The target is the bacterial addiction module toxin RelE.

Target sequence: MTNRVHLTPFFYKKAKRLIKKYSSLPENLDQLQKDLLSNPTLGVNYGANIYKIRIADESKGKGKSGGFRVVTYLVNEVDGITEIFLITIFDKSEESSITKEDIKKLIKTAGL

Starting binder sequence: MIIVKVSDPLKVIEALRRLGYEVEIDEDSERRYRRFMRSEPLVMLIFPDVKDKNGELYDVVFQIFKKGENEYEVVVNIIKVD

Modelled complex:
């Protein structure tokens, strides 16, 4: 039994648009999922099992300030397995921030 | 969401094609898939704007996990594009 990463419909919708603009993003998302499998609590803890993760992307330039943010939601199972839900992704240069209230709405919309 | 256990993840693409989905692998996805088959524990393949037999569009997403020698789990999400 191992941890599992789930991609929510809203995450896919956002990721689809970004992948068209930023050619290195698919590779970085593969790496993110690998990192999450071994470290589910990666990123900054926002409480309520919500984490925000910074992803750098070489195709964006400008270092960390121009990178992406990924929001995760964690559900811990009885056997110590963590289900990791990718809730949303956004380009920091296009969206300055997402509120915890907005994140909670996305979690509800995903049926979580 | 459909979860399929297979010895060859490409068979899942073949199954979708038999059901009428026009799934095509681009160069980036093929490169990442080959690297995954060599040494990685997972890969995500995204097939945007896949047309079905009725002309309707879907995004098809695979998460492919290596579970053992010749053992893969493919999580398939098919999301209607509106």
């Amino acid at each position: 039994m191992t941890n599992r990463v789930h991609l929510t419909p809203f995450f896919y919708k956002k990721a689809k648009r970004l992948i068209k603009k930023y050619s290195s993003l698919p590779e970085n998302l593969d790496q993110l999922q690998k990192d999450l499998l071994s470290n589910p609590t990666l990123g900054v803890n926002y409480g309520a099992n919500i984490y925000k993760i910074r992803i750098a992307d070489e195709s964006k330039g400008k270092g960390k300030s121009g990178g992406f943010r990924v929001v995760t939601y964690l559900v811990n199972e009885v056997d110590g397995i963590t289900e990791i839900f990718l809730i949303t992704i956004f380009d920091k240069s296009e969206e300055s921030s997402i509120t915890k209230e907005d994140i909670k709405k996305l979690i509800k919309t995903a049926g979580l | 969401m459909i979860i399929v256990k297979v010895s060859d993840p490409l068979k899942v693409i073949e199954a979708l094609r038999r059901l009428g989905y026009e799934v095509e692998i681009d160069e980036d996805s093929e490169r990442r898939y080959r690297r995954f088959m060599r040494s990685e524990p997972l890969v995500m393949l995204i097939f945007p704007d896949v047309k079905d037999k009725n002309g309707e569009l879907y995004d098809v997403v695979f998460q492919i996990f290596k579970k053992g020698e010749n053992e893969y789990e493919v999580v398939v999400n098919i999301i209607k594009v509106d």

All structures here are computed models of the complex, and all binding outcomes are predictions drawn from them, not measurements.

## Trial 1: Pro41, Leu42, Val43 and Gln63

Mutating the binder's Pro41 to Trp, Leu42 to Ser, Val43 to Asn and Gln63 to Trp is likely a large setback against the baseline, the best design so far, which here is the starting binder.

In the baseline, Pro41 rests on target Lys34, and Leu42, on strand 2, lies against target Gln33, Lys34 and Leu37. Val43 only grazes the target. Gln63, on strand 4, hydrogen-bonds to target Gln33 and the backbone of target Val5. The variant has no reliable modeled placement. Lost packing and lost hydrogen bonds are both plausible causes, but neither is isolated, and the mutations are dropped.

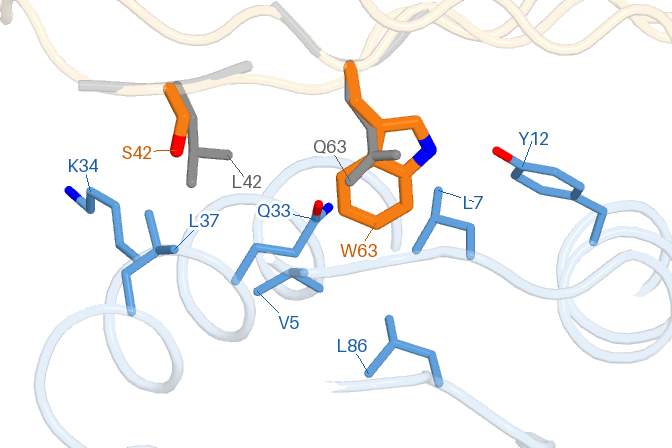
Gln63 to Trp and Leu42 to Ser, laid onto the earlier design's pose near target Val5, Gln33, Lys34 and Leu37, with old side chains gray, new ones orange and target residues blue. Here and below, any dashes link polar atoms that lie close in one sampled model; only those that persist from model to model count as bonds in the text.

## Trial 2: Val6, Met44, Asp49 and Asn77

For Val6 to Pro, Met44 to Lys, Asp49 to Glu and Asn77 to Ser, the prediction is a large regression from the baseline.

Met44, on strand 2, packs against target Leu29 and makes a backbone hydrogen bond to target Asp30; lysine instead bonds to target Gln33. Glu49 does not keep the aspartate's salt bridges to target Lys16 and Lys20, and Ser77 loses hold of target Tyr12. Position 6 makes no steady target contact, though proline could disturb its strand. The blame cannot be divided, and the baseline stays.

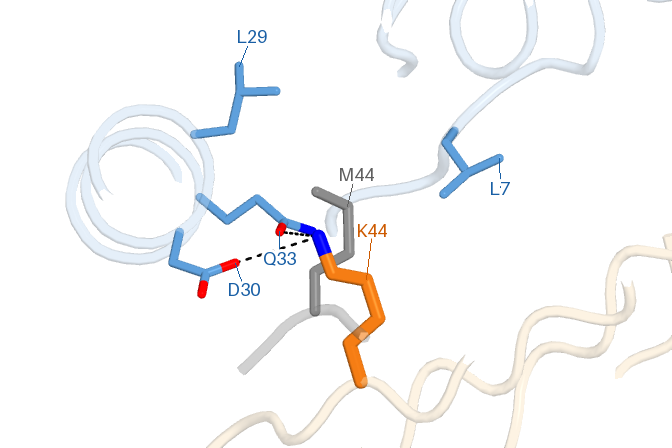
Met44 to Lys, with target Leu7, Leu29, Asp30 and Gln33.

## Trial 3: Leu42 to Asp

The Leu42 to Asp variant's engagement with the target likely fades sharply.

Leucine covers a patch of target helix formed by Gln33, Lys34 and Leu37, whereas the aspartate variant cannot be placed with confidence. An acid near target Lys34 might look attractive, but burying a charge means stripping away its water, and this site probably prefers a nonpolar side chain. Leucine stays.

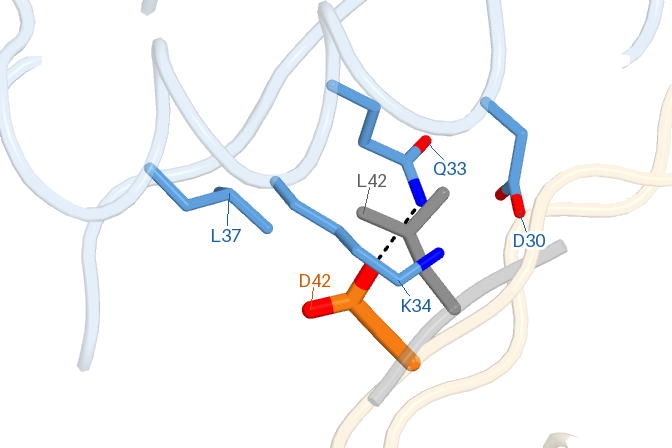
Leu42 to Asp, with target Asp30, Gln33, Lys34 and Leu37.

## Trial 4: Arg32 to Leu

Arg32 to Leu is likely a major setback.

Arg32, on the binder's helix 2, lies across target Pro26 and Glu27 and forms a salt bridge with target Asp30. Leucine offers neither the reach nor the charge, and no dependable binding arrangement emerges. This single mutation suggests that the acidic patch favors a long, positive partner, and arginine is kept.

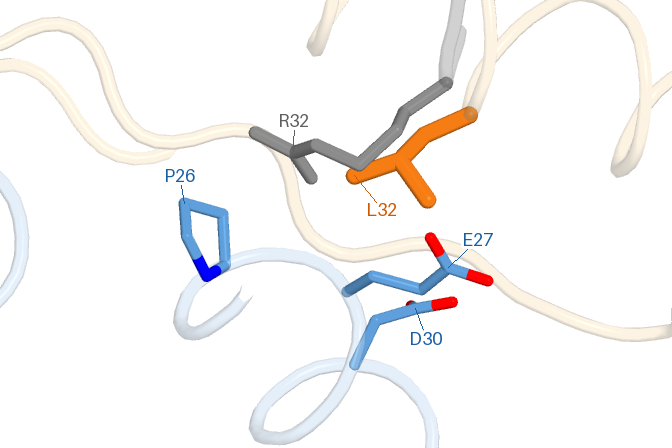
Arg32 to Leu, with target Pro26, Glu27 and Asp30.

## Trial 5: Leu42 to Arg

With Leu42 to Arg, the binder is predicted to fall far below the baseline.

Leucine's packing against target Gln33, Lys34 and Leu37 gives way to a complex too uncertain to read. Both charges have now fared badly here, so the trouble is probably the loss of a hydrophobic side chain more than the sign of the charge. The mutation is discarded.

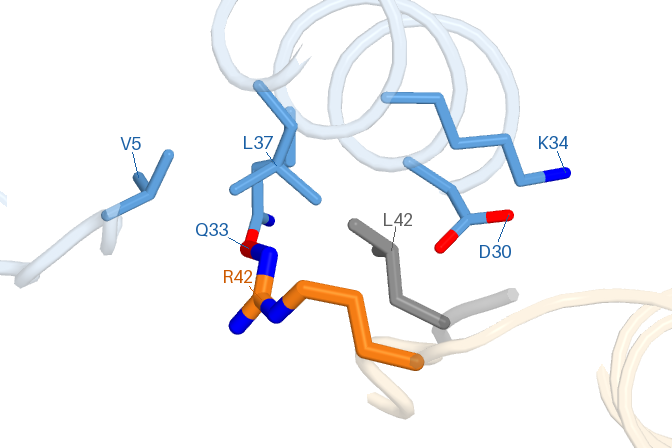
Leu42 to Arg, with target Asp30, Gln33, Lys34 and Leu37.

## Trial 6: Met44 to Glu

The Met44 to Glu variant's hold on the target likely weakens greatly.

Glutamate hydrogen-bonds to target Gln33 but gives up methionine's contact with target Leu29 and the backbone bond to target Asp30. The effect spreads to helix 2, where binder Arg31 loses its salt bridge to target Glu27 and binder Arg32 loses its packing. A new polar bond appears to be poor payment for a hydrophobic anchor. Methionine stays.

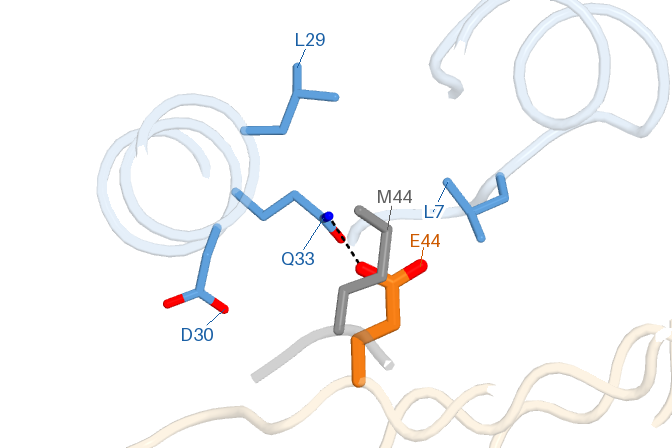
Met44 to Glu, with target Leu7, Leu29, Asp30 and Gln33.

## Trial 7: Met44 to His

Met44 to His is likely a severe setback.

Flexible, nonpolar methionine can mold itself against target Leu29, which a rigid, polar ring may be unable to do. The model settles on no trustworthy placement, so there are no new contacts to check that idea against. The baseline is unchanged.

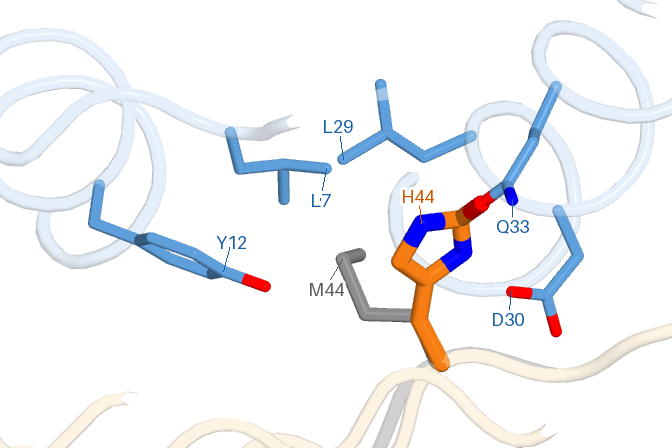
Met44 to His, with target Leu7, Tyr12, Leu29, Asp30 and Gln33.

## Trial 8: Met1, Leu42, Asp59 and Glu73

Together, Met1 to Ala, Leu42 to Arg, Asp59 to Ser and Glu73 to Asp give a steep predicted regression from the baseline.

Binder Met1 has no steady contact in the baseline, while Asp59 and Glu73 form salt bridges with target Lys16 and Arg4, respectively. The variant's position on the target is unresolved. Leu42 to Arg does as much alone, so this trial says little about its companions. None is kept.

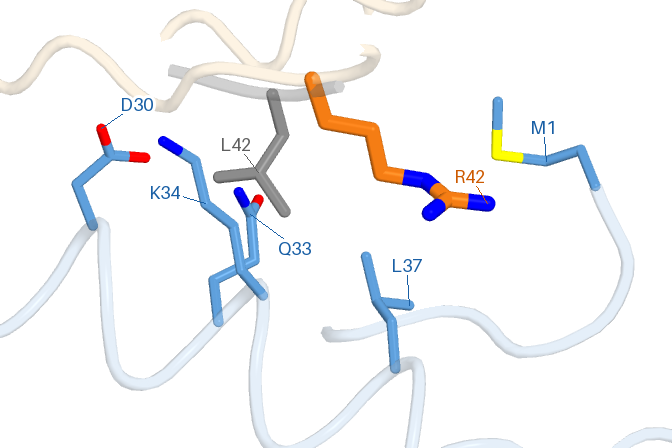
Leu42 to Arg in the combined variant, with target Asp30, Gln33, Lys34 and Leu37.

## Trial 9: Met37, Met44, Glu69 and Val75

With Met37 to Gln, Met44 to Ile, Glu69 to Pro and Val75 to Ser, engagement with the target likely drops steeply.

Ile44 keeps the backbone bond to target Asp30 and touches target Leu7, Leu29 and Gln33, although binder Gln63 slips off Leu7. Positions 37 and 69 make no steady contact, and position 75 only brushes target Arg4 before and after. The contacts do not explain so large a loss; strain within the binder's fold is one possibility. The set is dropped.

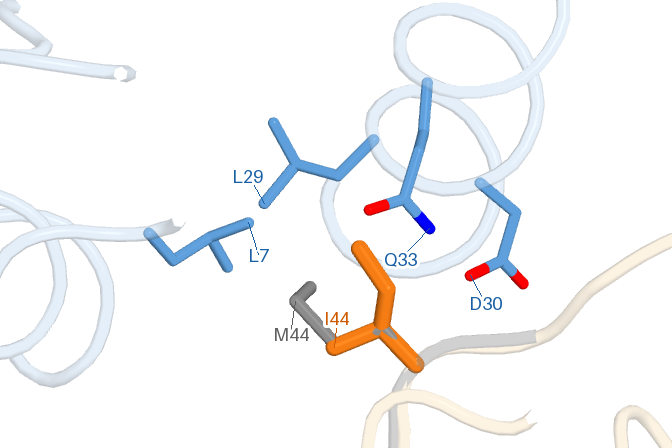
Met44 to Ile, with target Leu7, Leu29, Asp30 and Gln33.

## Trial 10: Met44 to Ser

Met44 to Ser is likely a large step back.

Serine preserves the backbone bond to target Asp30 and adds a hydrogen bond to target Gln33, but no longer reaches target Leu29. Because the backbone bond survives, the loss points to methionine's long nonpolar side chain as the valuable part. The starting binder remains the baseline.

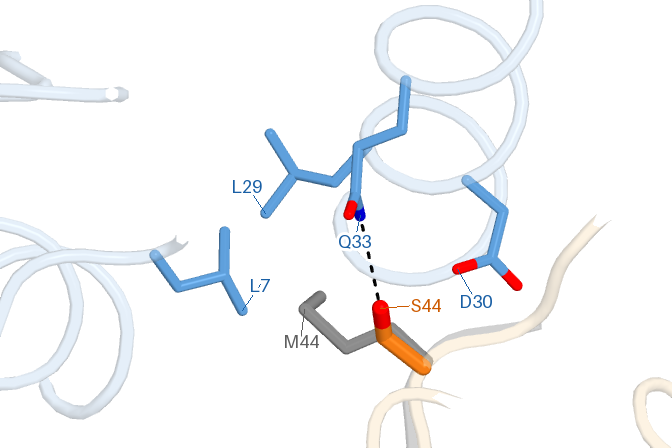
Met44 to Ser, with target Leu7, Leu29, Asp30 and Gln33.

## Trial 11: Ile79 to Phe

For Ile79 to Phe, the prediction is an improvement on the baseline.

Ile79, on strand 5, touches target Tyr12; phenylalanine keeps that contact and extends to target Pro9. Elsewhere, binder Asp59 gains a hydrogen bond to target Tyr12, and binder Val61 and Phe65 settle against target Leu7 and Leu37, respectively. Aromatic rings pack well against proline and tyrosine, which probably explains the better fit. Phe79 joins the baseline.

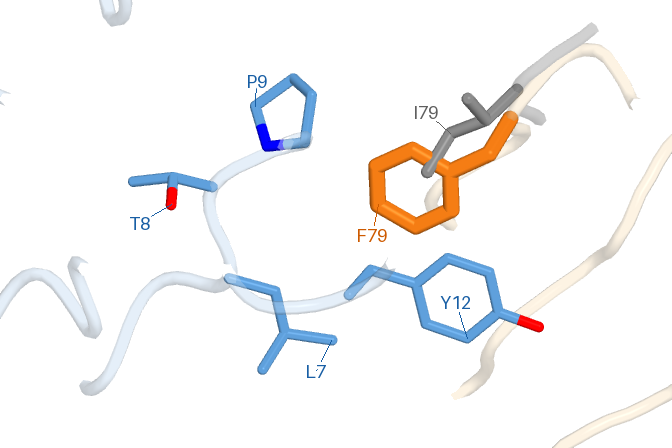
Ile79 to Phe, with target Leu7, Thr8, Pro9 and Tyr12.

## Trial 12: Met1 to Glu

The Met1 to Glu variant's engagement with the target likely remains steady.

In the new baseline, the binder's N-terminal methionine leans on target His6. Glutamate hydrogen-bonds to the same histidine, apparently an even trade at the end of the chain. The baseline keeps Met1.

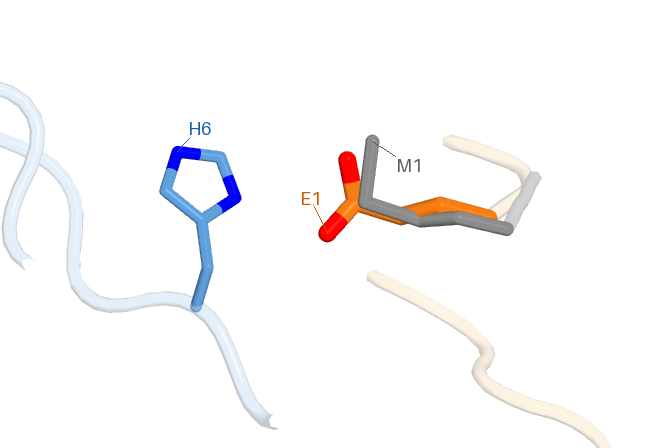
Met1 to Glu, beside target His6.

## Trial 13: Met1, Arg31, Arg32 and Gln63

Combining Met1 to Ala, Arg31 to Val, Arg32 to Tyr and Gln63 to Leu is likely a major setback.

Replacing the arginines removes their salt bridges to target Glu27 and Asp30, and Ala1 leaves target His6. Leu63 still touches target Leu7, but its side chain cannot make glutamine's hydrogen bonds to target Val5 and Gln33. The result fits the importance of Arg32 in trial 4, though the other losses may contribute. None of these is carried forward.

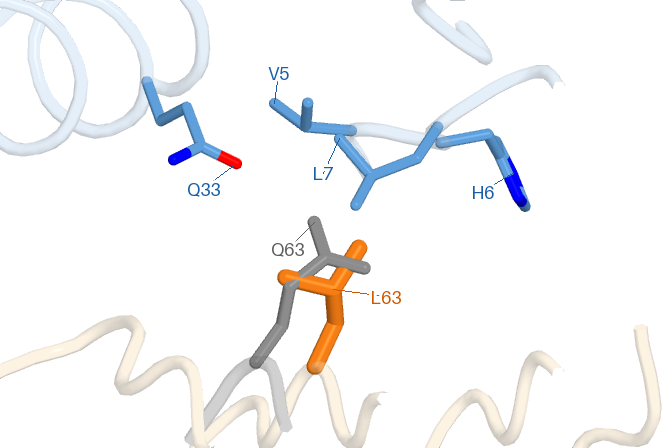
Gln63 to Leu, with target Val5, His6, Leu7 and Gln33.

## Trial 14: Ile3, Arg31, Asp59 and Asn77

With Ile3 to Lys, Arg31 to Met, Asp59 to Pro and Asn77 to His, the binder is expected to regress far from the baseline.

Lys3 brings a positive charge close to target Arg4, and Met31 forfeits the salt bridge to target Glu27. Pro59 still lies against target Tyr12 and Lys16, but without aspartate's hydrogen bond and salt bridge. Position 77 only skims target Leu7 either way. Poorer charge matching is a plausible shared cause, and proline may also distort strand 4. The baseline stands.

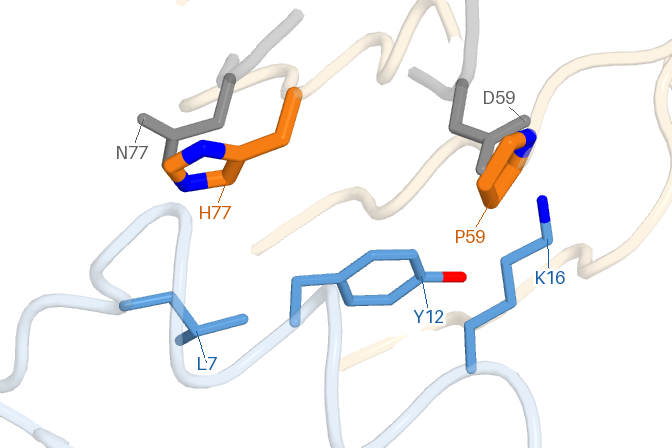
Asp59 to Pro and Asn77 to His, with target Leu7, Tyr12 and Lys16.

## Trial 15: Glu40, Leu42, Phe65 and Phe79

With Glu40 to Asp, Leu42 to Phe, Phe65 to Trp and Phe79 to Val, engagement with the target likely fades.

Phe42 and Trp65 each add packing against target Lys34, but the shorter Asp40 loses its salt bridge to that lysine. Val79 lets go of target Pro9 and Tyr12, and the Asp59 and Val61 contacts that arrived with Phe79 disappear. These losses may mask any benefit from the larger rings. The set is not adopted.

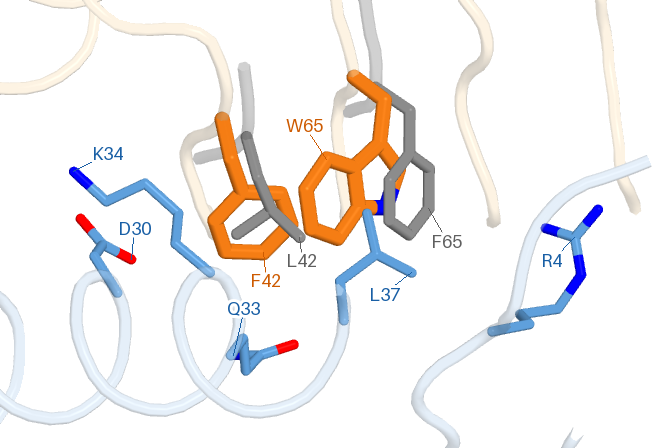
Leu42 to Phe and Phe65 to Trp, with target Asp30, Gln33, Lys34 and Leu37.

## Trial 16: Lys67 to Arg

Lys67 to Arg is likely a wash.

Lys67, on strand 4, makes only glancing contact with target Thr2. Arginine keeps the positive charge and sits near target Arg4 at no evident cost, perhaps because water screens the repulsion at the rim of the interface. Lysine stays.

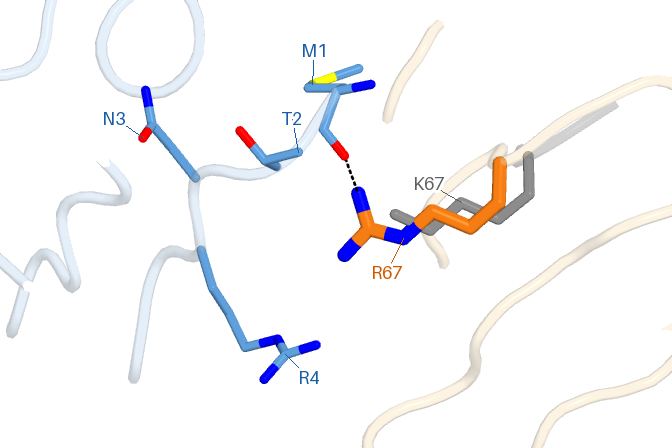
Lys67 to Arg, with target Met1, Thr2, Asn3 and Arg4.

## Trial 17: Arg32, Ile46, Asp59 and Val75

For Arg32 to Asn, Ile46 to Leu, Asp59 to Phe and Val75 to Asn, the computed outcome is a large regression from the baseline.

Asn32 loses the salt bridge to target Asp30, position 46 shifts from target Tyr12 to Pro26 and Leu29, and Asn75 makes no lasting contact. Phe59 spreads over target Tyr12, Ala15, Lys16 and Ile19 but gives up aspartate's polar bonds. The missing charges at 32 and 59 are reasonable suspects, though neither is isolated here. The baseline holds.

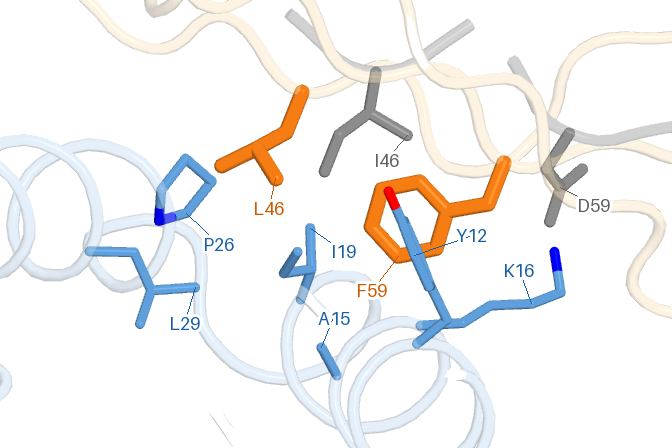
Asp59 to Phe and Ile46 to Leu, with target Tyr12, Lys16, Ile19, Pro26 and Leu29.

## Trial 18: Asp59 to Trp

The Asp59 to Trp variant's grip on the target likely loosens greatly.

Tryptophan covers target Tyr12, Ala15, Lys16 and Ile19, but the hydrogen bond to Tyr12 and the salt bridge to Lys16 are gone. Binder Met44 also leaves target Leu29, and binder Ile46 leaves target Tyr12. Covering more surface seems not to help when it costs specific polar pairings and unsettles other contacts. Aspartate is kept.

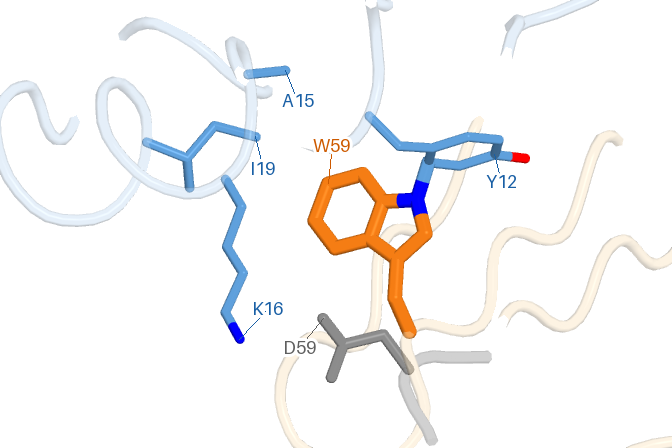
Asp59 to Trp, with target Tyr12, Ala15, Lys16 and Ile19.

## Trial 19: Pro41, Leu42, Pro48 and Val75

Combining Pro41 to Ile, Leu42 to Phe, Pro48 to Tyr and Val75 to Ile is likely an improvement.

Ile41 keeps proline's contact with target Lys34, and Phe42 adds that lysine to the baseline leucine's contacts with target Asp30 and Gln33. Tyr48 reaches target Lys16 from a loop position that had no steady contact. Ile75 packs against target Arg4, which valine only brushed, and binder Ile3 joins it. The gain plausibly comes from added packing that leaves the charged anchors in place, though no single mutation can take the credit. All four are kept.

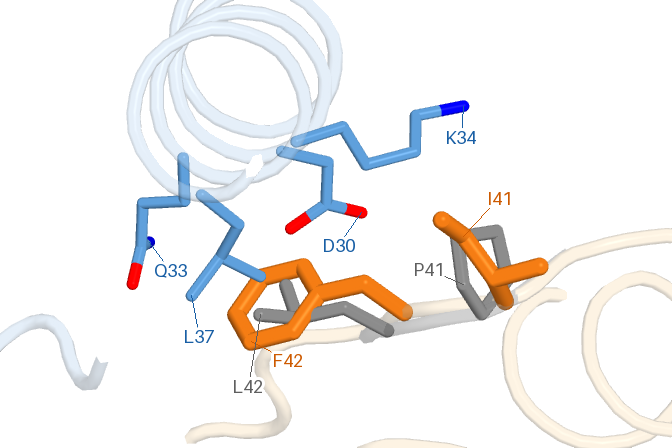
Leu42 to Phe and Pro41 to Ile, with target Asp30, Gln33, Lys34 and Leu37.

## What RelE wants from a binder

The best design overall comes from trial 19. It carries Pro41 to Ile, Leu42 to Phe, Pro48 to Tyr, Val75 to Ile and Ile79 to Phe, and is predicted to be far better than the start, with a confidently modeled interface.

Final binder sequence: MIIVKVSDPLKVIEALRRLGYEVEIDEDSERRYRRFMRSEIFVMLIFYDVKDKNGELYDVVFQIFKKGENEYEVIVNIFKVD

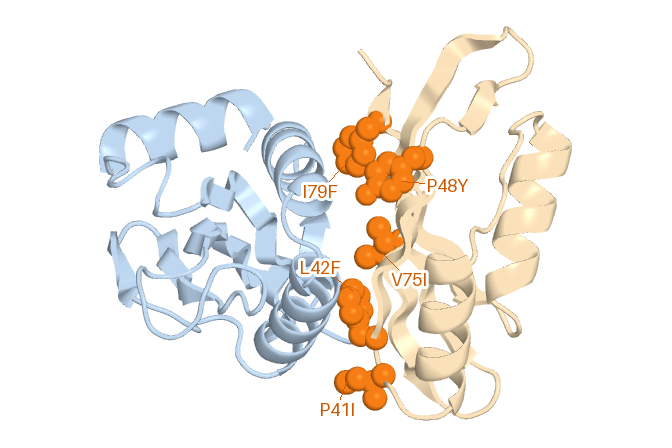
The whole final complex, with the target pale blue, the binder pale orange and the side chains that differ from the start as orange spheres.

The predictions favor a hydrophobic center. At binder position 44 they prefer methionine, against target Leu7 and Leu29. At 42 they favor leucine or phenylalanine, against the target helix around Gln33, and at 79 phenylalanine, over target Pro9 and Tyr12. Isoleucine at 41 and 75 and tyrosine at 48 are supported only as a group with Phe42.

Around that center, they favor matched charges, most clearly binder Arg32 with target Glu27 and Asp30, and binder Asp59 with target Lys16, reinforced by its hydrogen bond to target Tyr12. The final model also pairs binder Arg35, Glu40 and Glu73 with target Glu27, Lys34 and Arg4, respectively, and keeps the hydrogen bonds of binder Gln63, though no trial tests these alone.

The predictions argue against a charge at 42, a polar or charged side chain at 44, and trading the salt bridges at 32 or 59 for hydrophobic contact. They favor adding packing where the existing anchors can stay in place.